The target was a DUF465 domain-containing protein from Burkholderiales. Its site was a mostly helical surface, where acidic side chains and arginines lay among small hydrophobic patches.

Target sequence: MNMRRANLAFAPPPLDSNLHSLSRQLIELRIEHADLDATIDRLAEASPQDELLLRRLKKRRLALRDQITRVENMLDPREPA

Starting antibody Fv: VH: EVQLVESGGGLVQPGGSLRLSCAASGFTLGSYFIHWVRQAPGKGLEWVASILGDVGHTSYADSVKGRFTISADTSKNTAYLQMNSLRAEDTAVYYCARERFTALDYWGQGTLVTVSS VL: DIQMTQSPSSLSASVGDRVTITCRASQSISKWLAWYQQKPGKAPKLLIYSASTLQSGVPSRFSGSRSGTDFTLTISSLQPEDFATYYCQQSSGTRFTFGQGTKVEIK

In silico complex, binder last:
């Protein structure tokens, strides 16, 4: 899958909704991650006593990071060295 | 398109109850802190309560704690404010708002609650 | 709760003036402060979050700054549409508080 996305740049790339949809999804996921980061930073600085809320938000951030990575690999499957 | 629409305001006698609704569209309500903020006629903004629906976390201003309950129904994408033991000083326009990037980035139009003896 | 002391409570200014409004927090809130604009009969509108970050769609004549627990909203060249009431709001925990507001009126 991800390798075929890399090859899209040389084949007649479909300007179809799948590629634009993934690009828009990635933008929204990155915004959600940034929002969650700011929320975690805020709550950790001002109210570290709410450890349960922070733990749940950090778990949610980890899941969101995984989702971002999956979409990034679909759009640009560069293998790490 | 993001929208928040409040409803349920009206005239009520002291000691009475009302339930306000905040219907969200264009985003998943339970994924964000949703806040109620009120404004008495001619006065400033006062934060009332918040909920993070997906986690079930709630928080309240001291002035309403024990009398007001914030809740969310994720199947209806709607937050609620149950207001009991209402007092004259609870008279205000009540706004619901979404928190994003640590601030209230979208606000509804508000619904008026009048508590008169 | 953290108290936000906003000043002045009102000011009169002319189109083109530089306007500054300040908020002081009763304790450290880091950068977790927002500024809102409200016109009569309307809901507040977010201008600035995280002390100095401009909300999308807000004109660049608005700016925010922080020095310790002192925060400033600046309008570099006041426009006719900027006559409104402005509020600061701290969000350093799950319990928010607002300043009492600053009314900006036509001189």
């Amino acid at each position: 899958m991800n390798m075929r996305r890399a090859n899209l740049a040389f084949a007649p790339p479909p300007l179809d909704s799948n590629l634009h949809s993934l690009s828009r999804q990635l933008i929204e996921l990155r915004i959600e991650h940034a929002d969650l980061d700011a929320t975690i930073d805020r709550l950790a600085e001002a109210s570290p006593q709410d450890e349960l809320l922070l733990r749940r938000l950090k778990k949610r951030r980890l899941a969101l990071r995984d989702q971002i990575t999956r979409v990034e690999n679909m759009l640009d499957p560069r293998e790490p060295a | 398109e993001v929208q928040l629409v409040e409803s349920g305001g009206g005239l009520v006698q002291p000691g009475g109850s009302l339930r306000l609704s905040c219907a969200a569209s264009g985003f998943t309500l339970g994924s964000y802190f949703i806040h109620w903020v009120r404004q008495a006629p001619g006065k400033g903004l006062e934060w009332v309560a918040s909920i993070l629906g997906d986690v079930g976390h709630t928080s309240y201003a001291d002035s309403v704690k024990g009398r007001f309950t914030i809740s969310a129904d994720t199947s209806k994408n709607t937050a609620y404010l149950q207001m009991n033991s209402l007092r004259a000083e609870d008279t205000a326009v009540y706004y619901c708002a979404r928190e994003r990037f640590t601030a209230l980035d979208y606000w509804g139009q508000g619904t008026l609650v009048t508590v008169s003896s | 709760d953290i108290q936000m002391t906003q000043s002045p409570s009102s000011l009169s200014a002319s189109v083109g003036d530089r306007v500054t409004i300040t908020c002081r927090a009763s304790q450290s809130i880091s950068k977790w402060l927002a500024w809102y604009q409200q016109k009569p009969g309307k809901a507040p509108k977010l201008l600035i979050y995280s002390a100095s970050t401009l909300q999308s769609g807000v004109p660049s004549r608005f700016s925010g700054s922080r020095s310790g627990t002192d925060f400033t909203l600046t309008i570099s060249s006041l426009q006719p549409e900027d006559f409104a009431t402005y509020y600061c709001q701290q969000s350093s925990g799950t319990r928010f508080t607002f300043g009492q507001g600053t009314k900006v009126e036509i001189k």

All structures and outcomes here came from a predictive model, and real binding may differ. H: and L: mark the antibody's heavy and light chains, each numbered sequentially, and unprefixed residues belong to the target.

At the start, Arg42 formed a salt bridge with H:Glu99 and hydrogen bonds with the CDR-L3 backbone. H:Phe101 lay against Ile31, Ala34 and Asp35, CDR-L1 met Glu45, and CDR-H2 reached Leu53, Arg56 and Arg60.

The first round, L:S92H+L:F96I, left predicted binding about the same, and the starting design remained the incumbent. Both CDR-L3 residues had only grazed Arg42. The histidine settled against Glu45 and Ala46 and hydrogen-bonded to the Glu45 backbone, while the isoleucine found no steady partner. The added contacts brought no net benefit.

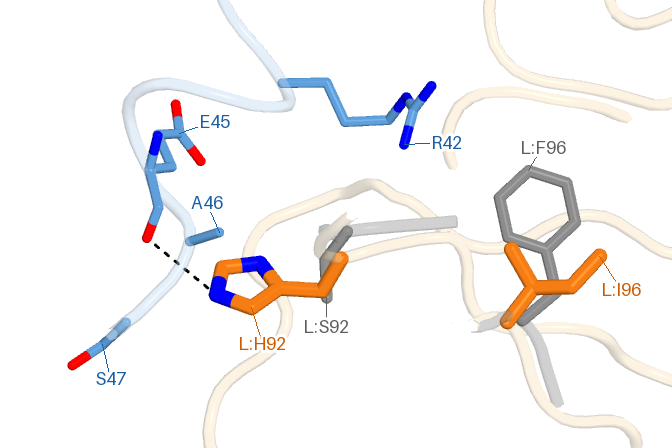
L:S92H+L:F96I beside Arg42, Glu45 and Ala46, with old side chains in gray, new ones in orange and target residues in blue. These views use one predicted model apiece and draw its polar contacts as dashes; only those that persist from model to model count as bonds in the text.

With H:F33M+H:T102F, predicted binding was far weaker. H:Thr102 in CDR-H3 had rested against Ala38 and Arg42, and H:Phe33 in CDR-H1 had lightly touched Thr39, Arg42 and Leu53. The variant could not be placed reliably, so crowding by the new phenylalanine was only a possible explanation.

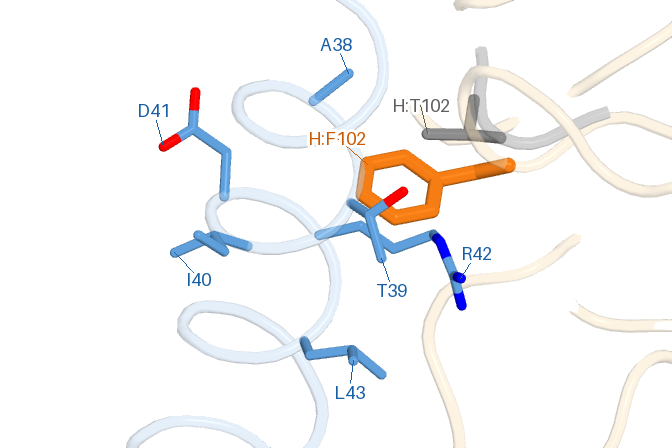
H:T102F laid onto the earlier design's pose, near Ala38, Thr39 and Arg42.

L:W32E+L:S91T ranked lower than the incumbent. The CDR-L1 tryptophan had covered Asp41, Arg42 and Glu45 and hydrogen-bonded to Glu45. Glutamate kept contact with Arg42 but put a negative charge beside Glu45, and L:Thr91 lacked the serine's backbone hydrogen bond to Arg42. Either change could have contributed.

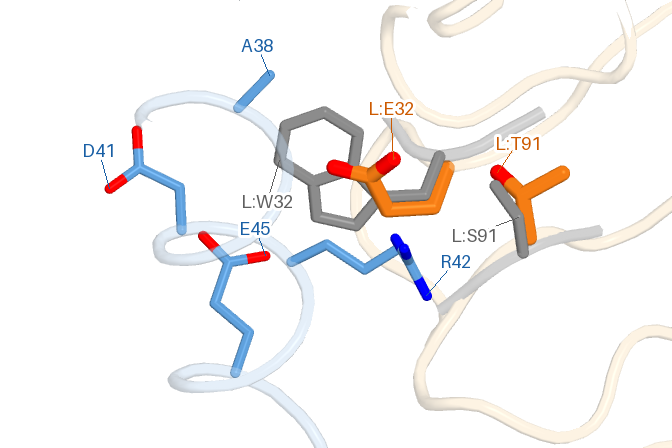
L:W32E+L:S91T with Asp41, Arg42 and Glu45.

H:V55A+L:S30A made little difference to predicted affinity and was not kept. In CDR-H2, alanine preserved the backbone hydrogen bond to Arg56 without the valine's packing, while L:Ala30 gave up the serine's hydrogen bond to Glu45. Neither original side chain appeared essential.

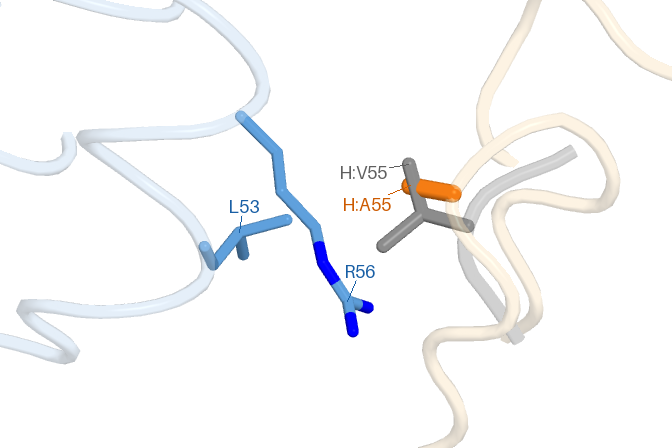
H:V55A next to Leu53 and Arg56.

The single swap L:G93Q brought a predicted loss. The glycine's backbone hydrogen bond to Arg42 disappeared, as did the bond from L:Ser30 to Glu45, and glutamine only brushed Arg42. Glycine probably allowed CDR-L3 a shape or closeness of approach that the larger residue did not.

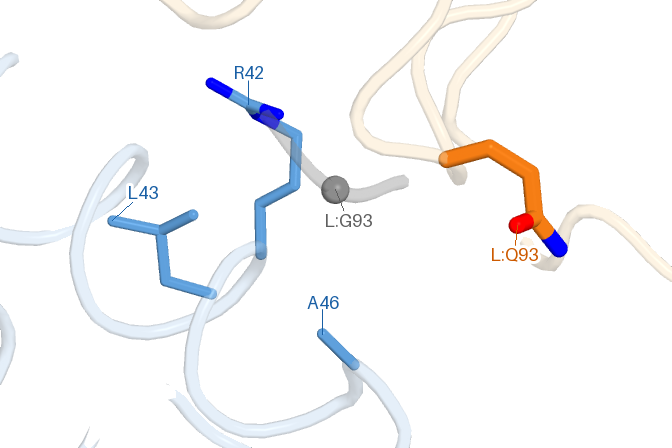
L:G93Q near Arg42, Leu43 and Ala46.

Predicted affinity decreased sharply with H:E99W+H:F101G. Tryptophan lay against Arg42 but could not replace the salt bridge. Glycine kept the backbone hydrogen bond to Asp35 but lost the ring's packing on Ile31, Ala34 and Asp35. H:Thr102 also came off Ala38 and Arg42, so CDR-H3 seemed to have surrendered both charge pairing and fit.

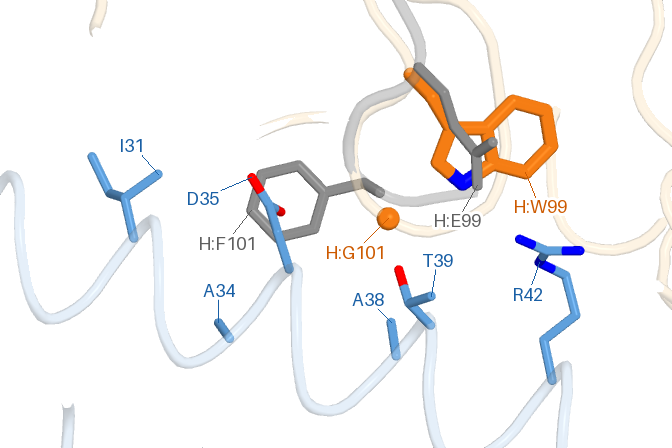
H:E99W+H:F101G with Ile31, Ala34, Asp35 and Arg42.

H:D54F gave stronger predicted binding and became the incumbent. This CDR-H2 position traded a salt bridge with Arg60 for packing against the same residue. Elsewhere, H:Ser31 gained a hydrogen bond to Glu32, H:Tyr32 met Asp35, and L:Thr94 met Leu43. Arginine offers a broad surface to an aromatic ring, which may have been worth more here than an ion pair competing with water.

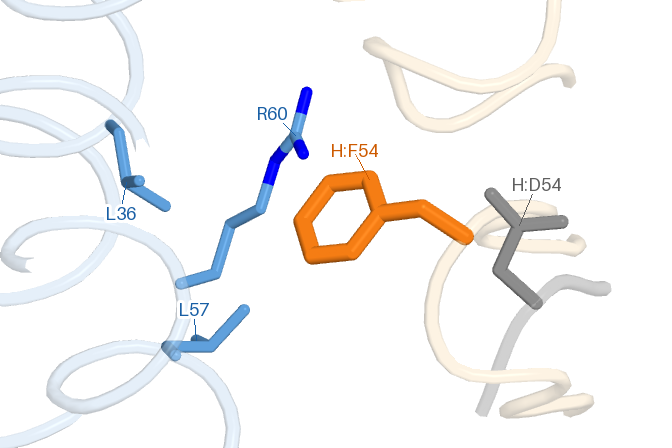
H:D54F beside Leu36, Leu57 and Arg60.

On that background, H:V55Y+L:W32D ranked about level and was set aside. Where valine had touched Arg56, tyrosine also reached Ala6, Phe10, Leu53 and Leu57. Aspartate, however, lost the tryptophan's contacts and placed like charge near Glu45. The pose shifted and H:Phe54 left Arg60, so gains and losses may have cancelled.

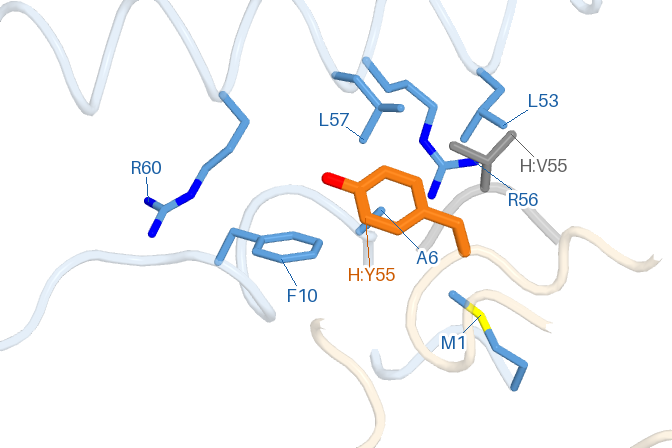
H:V55Y among Ala6, Phe10, Leu53, Arg56 and Leu57.

Predicted affinity increased with H:S31G+L:W32Y, and both swaps joined the incumbent. Tyrosine did what tryptophan had done, lying against Arg42 and Glu45 and hydrogen-bonding to the latter. Glycine dropped the serine's bond to Glu32, and CDR-H3 lost some packing on Ile31 and Ala38. The contacts did not explain the gain.

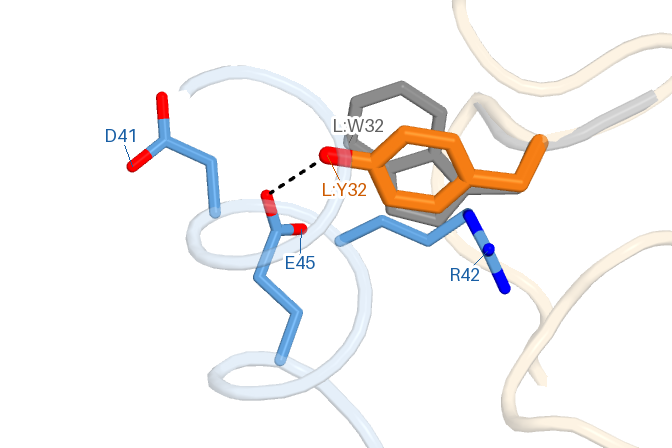
L:W32Y with Asp41, Arg42 and Glu45, the old binder laid onto the new pose.

H:Y32K was expected to reduce affinity. The CDR-H1 tyrosine had lain across Glu32 and Asp35, and lysine formed salt bridges with both. The pose moved, restoring some CDR-H3 packing but separating L:Thr94 from Leu43. Matching the acidic patch's charge apparently did not make up for the tyrosine's fit.

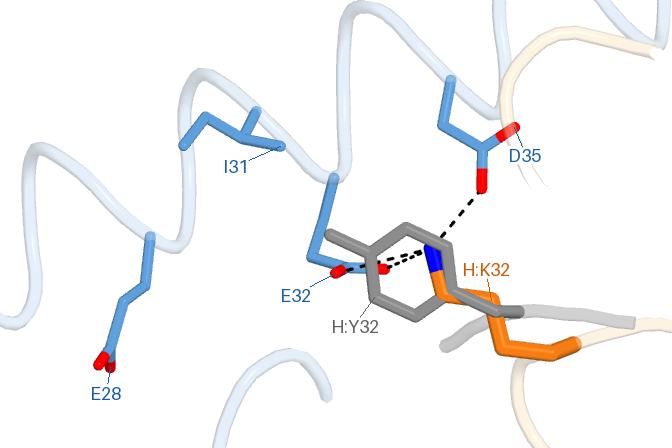
H:Y32K near Ile31, Glu32 and Asp35.

The next round, H:Y32F+H:F33W, also ranked lower. Phenylalanine retained the packing on Glu32 and Asp35 and added Ile31, while tryptophan touched Thr39 as its predecessor had. These contacts offered no clear cause, and the missing hydroxyl could not be separated from the bulkier neighbouring ring.

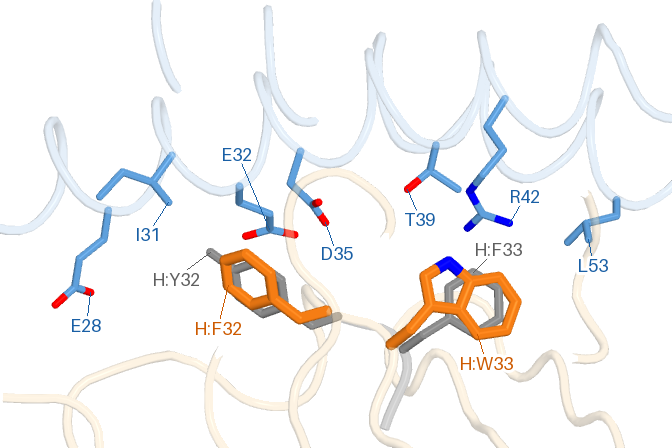
H:Y32F+H:F33W with Ile31, Glu32, Asp35 and Thr39.

After H:R100M+L:Y32K, predicted binding was essentially unchanged, and the incumbent stayed. Methionine rested on Asp35, which the arginine had only skimmed. Lysine exchanged the tyrosine's hydrogen bond to Glu45 for a salt bridge with Asp41. In the shifted pose, new contacts with Leu43 and Ala38 perhaps offset the packing lost by H:Tyr32 and H:Phe54.

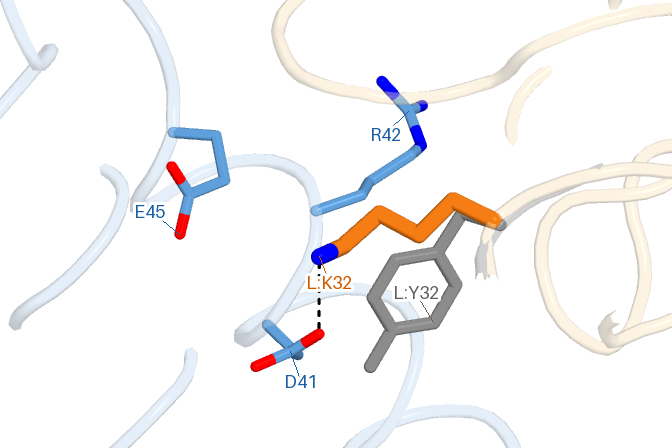
L:Y32K beside Asp41, Arg42 and Glu45, the old binder laid onto the new pose.

H:F33K+H:L52K produced a predicted loss. H:Lys52 lay closer against Leu57 than the leucine had, but H:Lys33 gave up the ring's contact with Thr39 and brought positive charge near Arg42. Repulsion and the cost of shielding lysines from water were plausible causes.

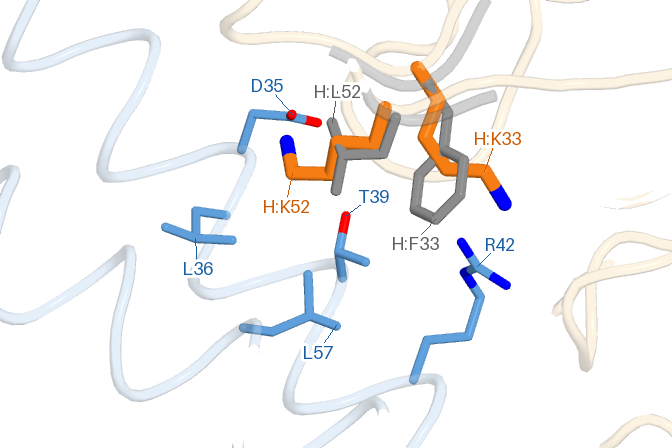
H:F33K+H:L52K with Thr39, Arg42 and Leu57.

Predicted binding was weaker for H:G31A+H:Y32L. Alanine, like glycine, made only glancing contact. Leucine scarcely reached Asp35, whereas tyrosine had covered both it and Glu32. This again suggested a preference for tyrosine, although the added methyl next door may also have mattered.

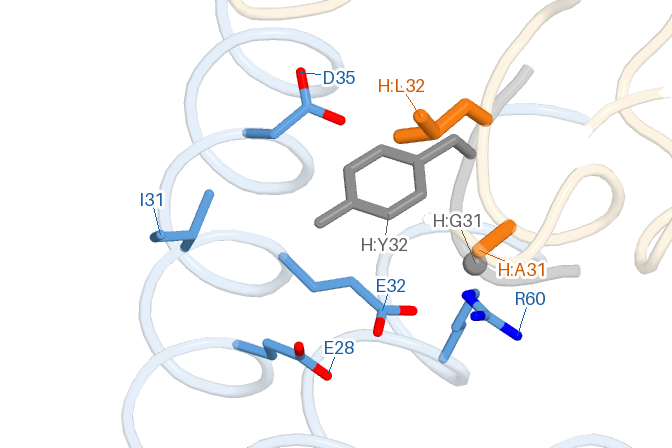
H:G31A+H:Y32L near Glu32, Asp35 and Arg60.

With H:F54H+L:Y32W, predicted affinity decreased. Histidine stayed against Arg60 and added a hydrogen bond, but lacked the contact with Phe10 that phenylalanine made in the incumbent. Tryptophan reproduced the tyrosine's contacts. The loss could have reflected a smaller, more polar ring in CDR-H2, the reversal of the earlier light-chain swap, or both.

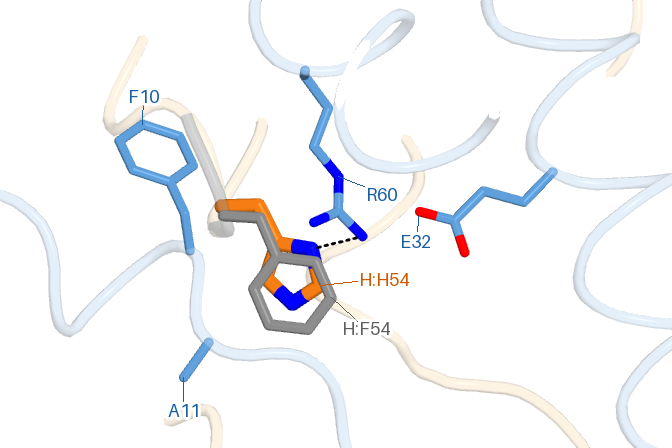
H:F54H beside Phe10 and Arg60.

H:R100Y+H:T102G ranked higher and became the incumbent. Tyrosine packed against Ile31 and Asp35, which arginine had hardly reached, while glycine relinquished most of the threonine's contact with Arg42. The pose shifted, H:Phe101 reached Ala38, and H:Tyr32 hydrogen-bonded to the Glu32 backbone. Together, the swaps may have let CDR-H3 sit more snugly along the helix.

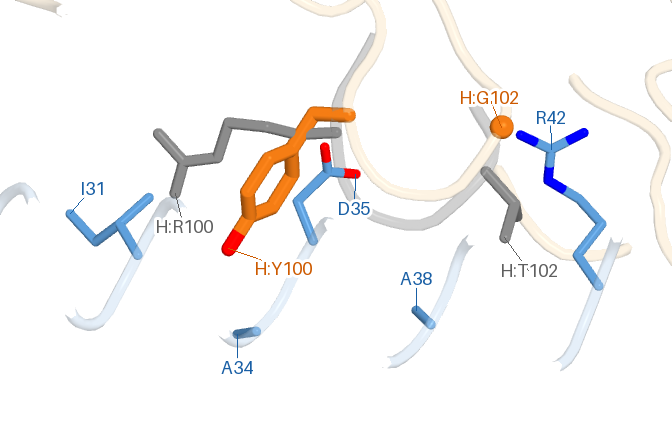
H:R100Y+H:T102G with Ile31, Asp35, Ala38 and Arg42.

That design was the best overall, carrying H:S31G+H:D54F+H:R100Y+H:T102G+L:W32Y. It ranked far higher than the start, and its interface was predicted with confidence.

Final sequence: VH: EVQLVESGGGLVQPGGSLRLSCAASGFTLGGYFIHWVRQAPGKGLEWVASILGFVGHTSYADSVKGRFTISADTSKNTAYLQMNSLRAEDTAVYYCAREYFGALDYWGQGTLVTVSS VL: DIQMTQSPSSLSASVGDRVTITCRASQSISKYLAWYQQKPGKAPKLLIYSASTLQSGVPSRFSGSRSGTDFTLTISSLQPEDFATYYCQQSSGTRFTFGQGTKVEIK

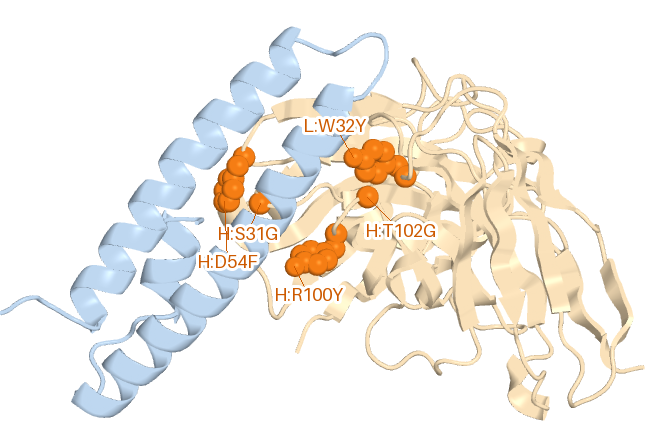
The whole final complex, with the target in pale blue, the binder in pale orange and side chains that differ from the start as orange spheres.

Taken together, the predictions favored a binder that held Arg42 with an acidic side chain at H:99 and the backbone of L:Ser91 and L:Gly93. Around that centre they favored aromatic rings: H:Tyr32 on Glu32 and Asp35, H:Tyr100 and H:Phe101 along the helix from Ile31 to Ala38, and H:Phe54 on Arg60. L:Tyr32 suited Arg42 and Glu45, although charged replacements there held level in some pairs. Glycines at H:31 and H:102 accompanied gains, but neither was tested alone.

The predictions disfavored glutamine at L:93, and salt bridges in place of the rings at H:32 and H:54. On the less direct evidence of paired swaps, they also argued against replacing H:Phe33, putting a bulky ring at H:102, or removing H:Glu99 and H:Phe101 together.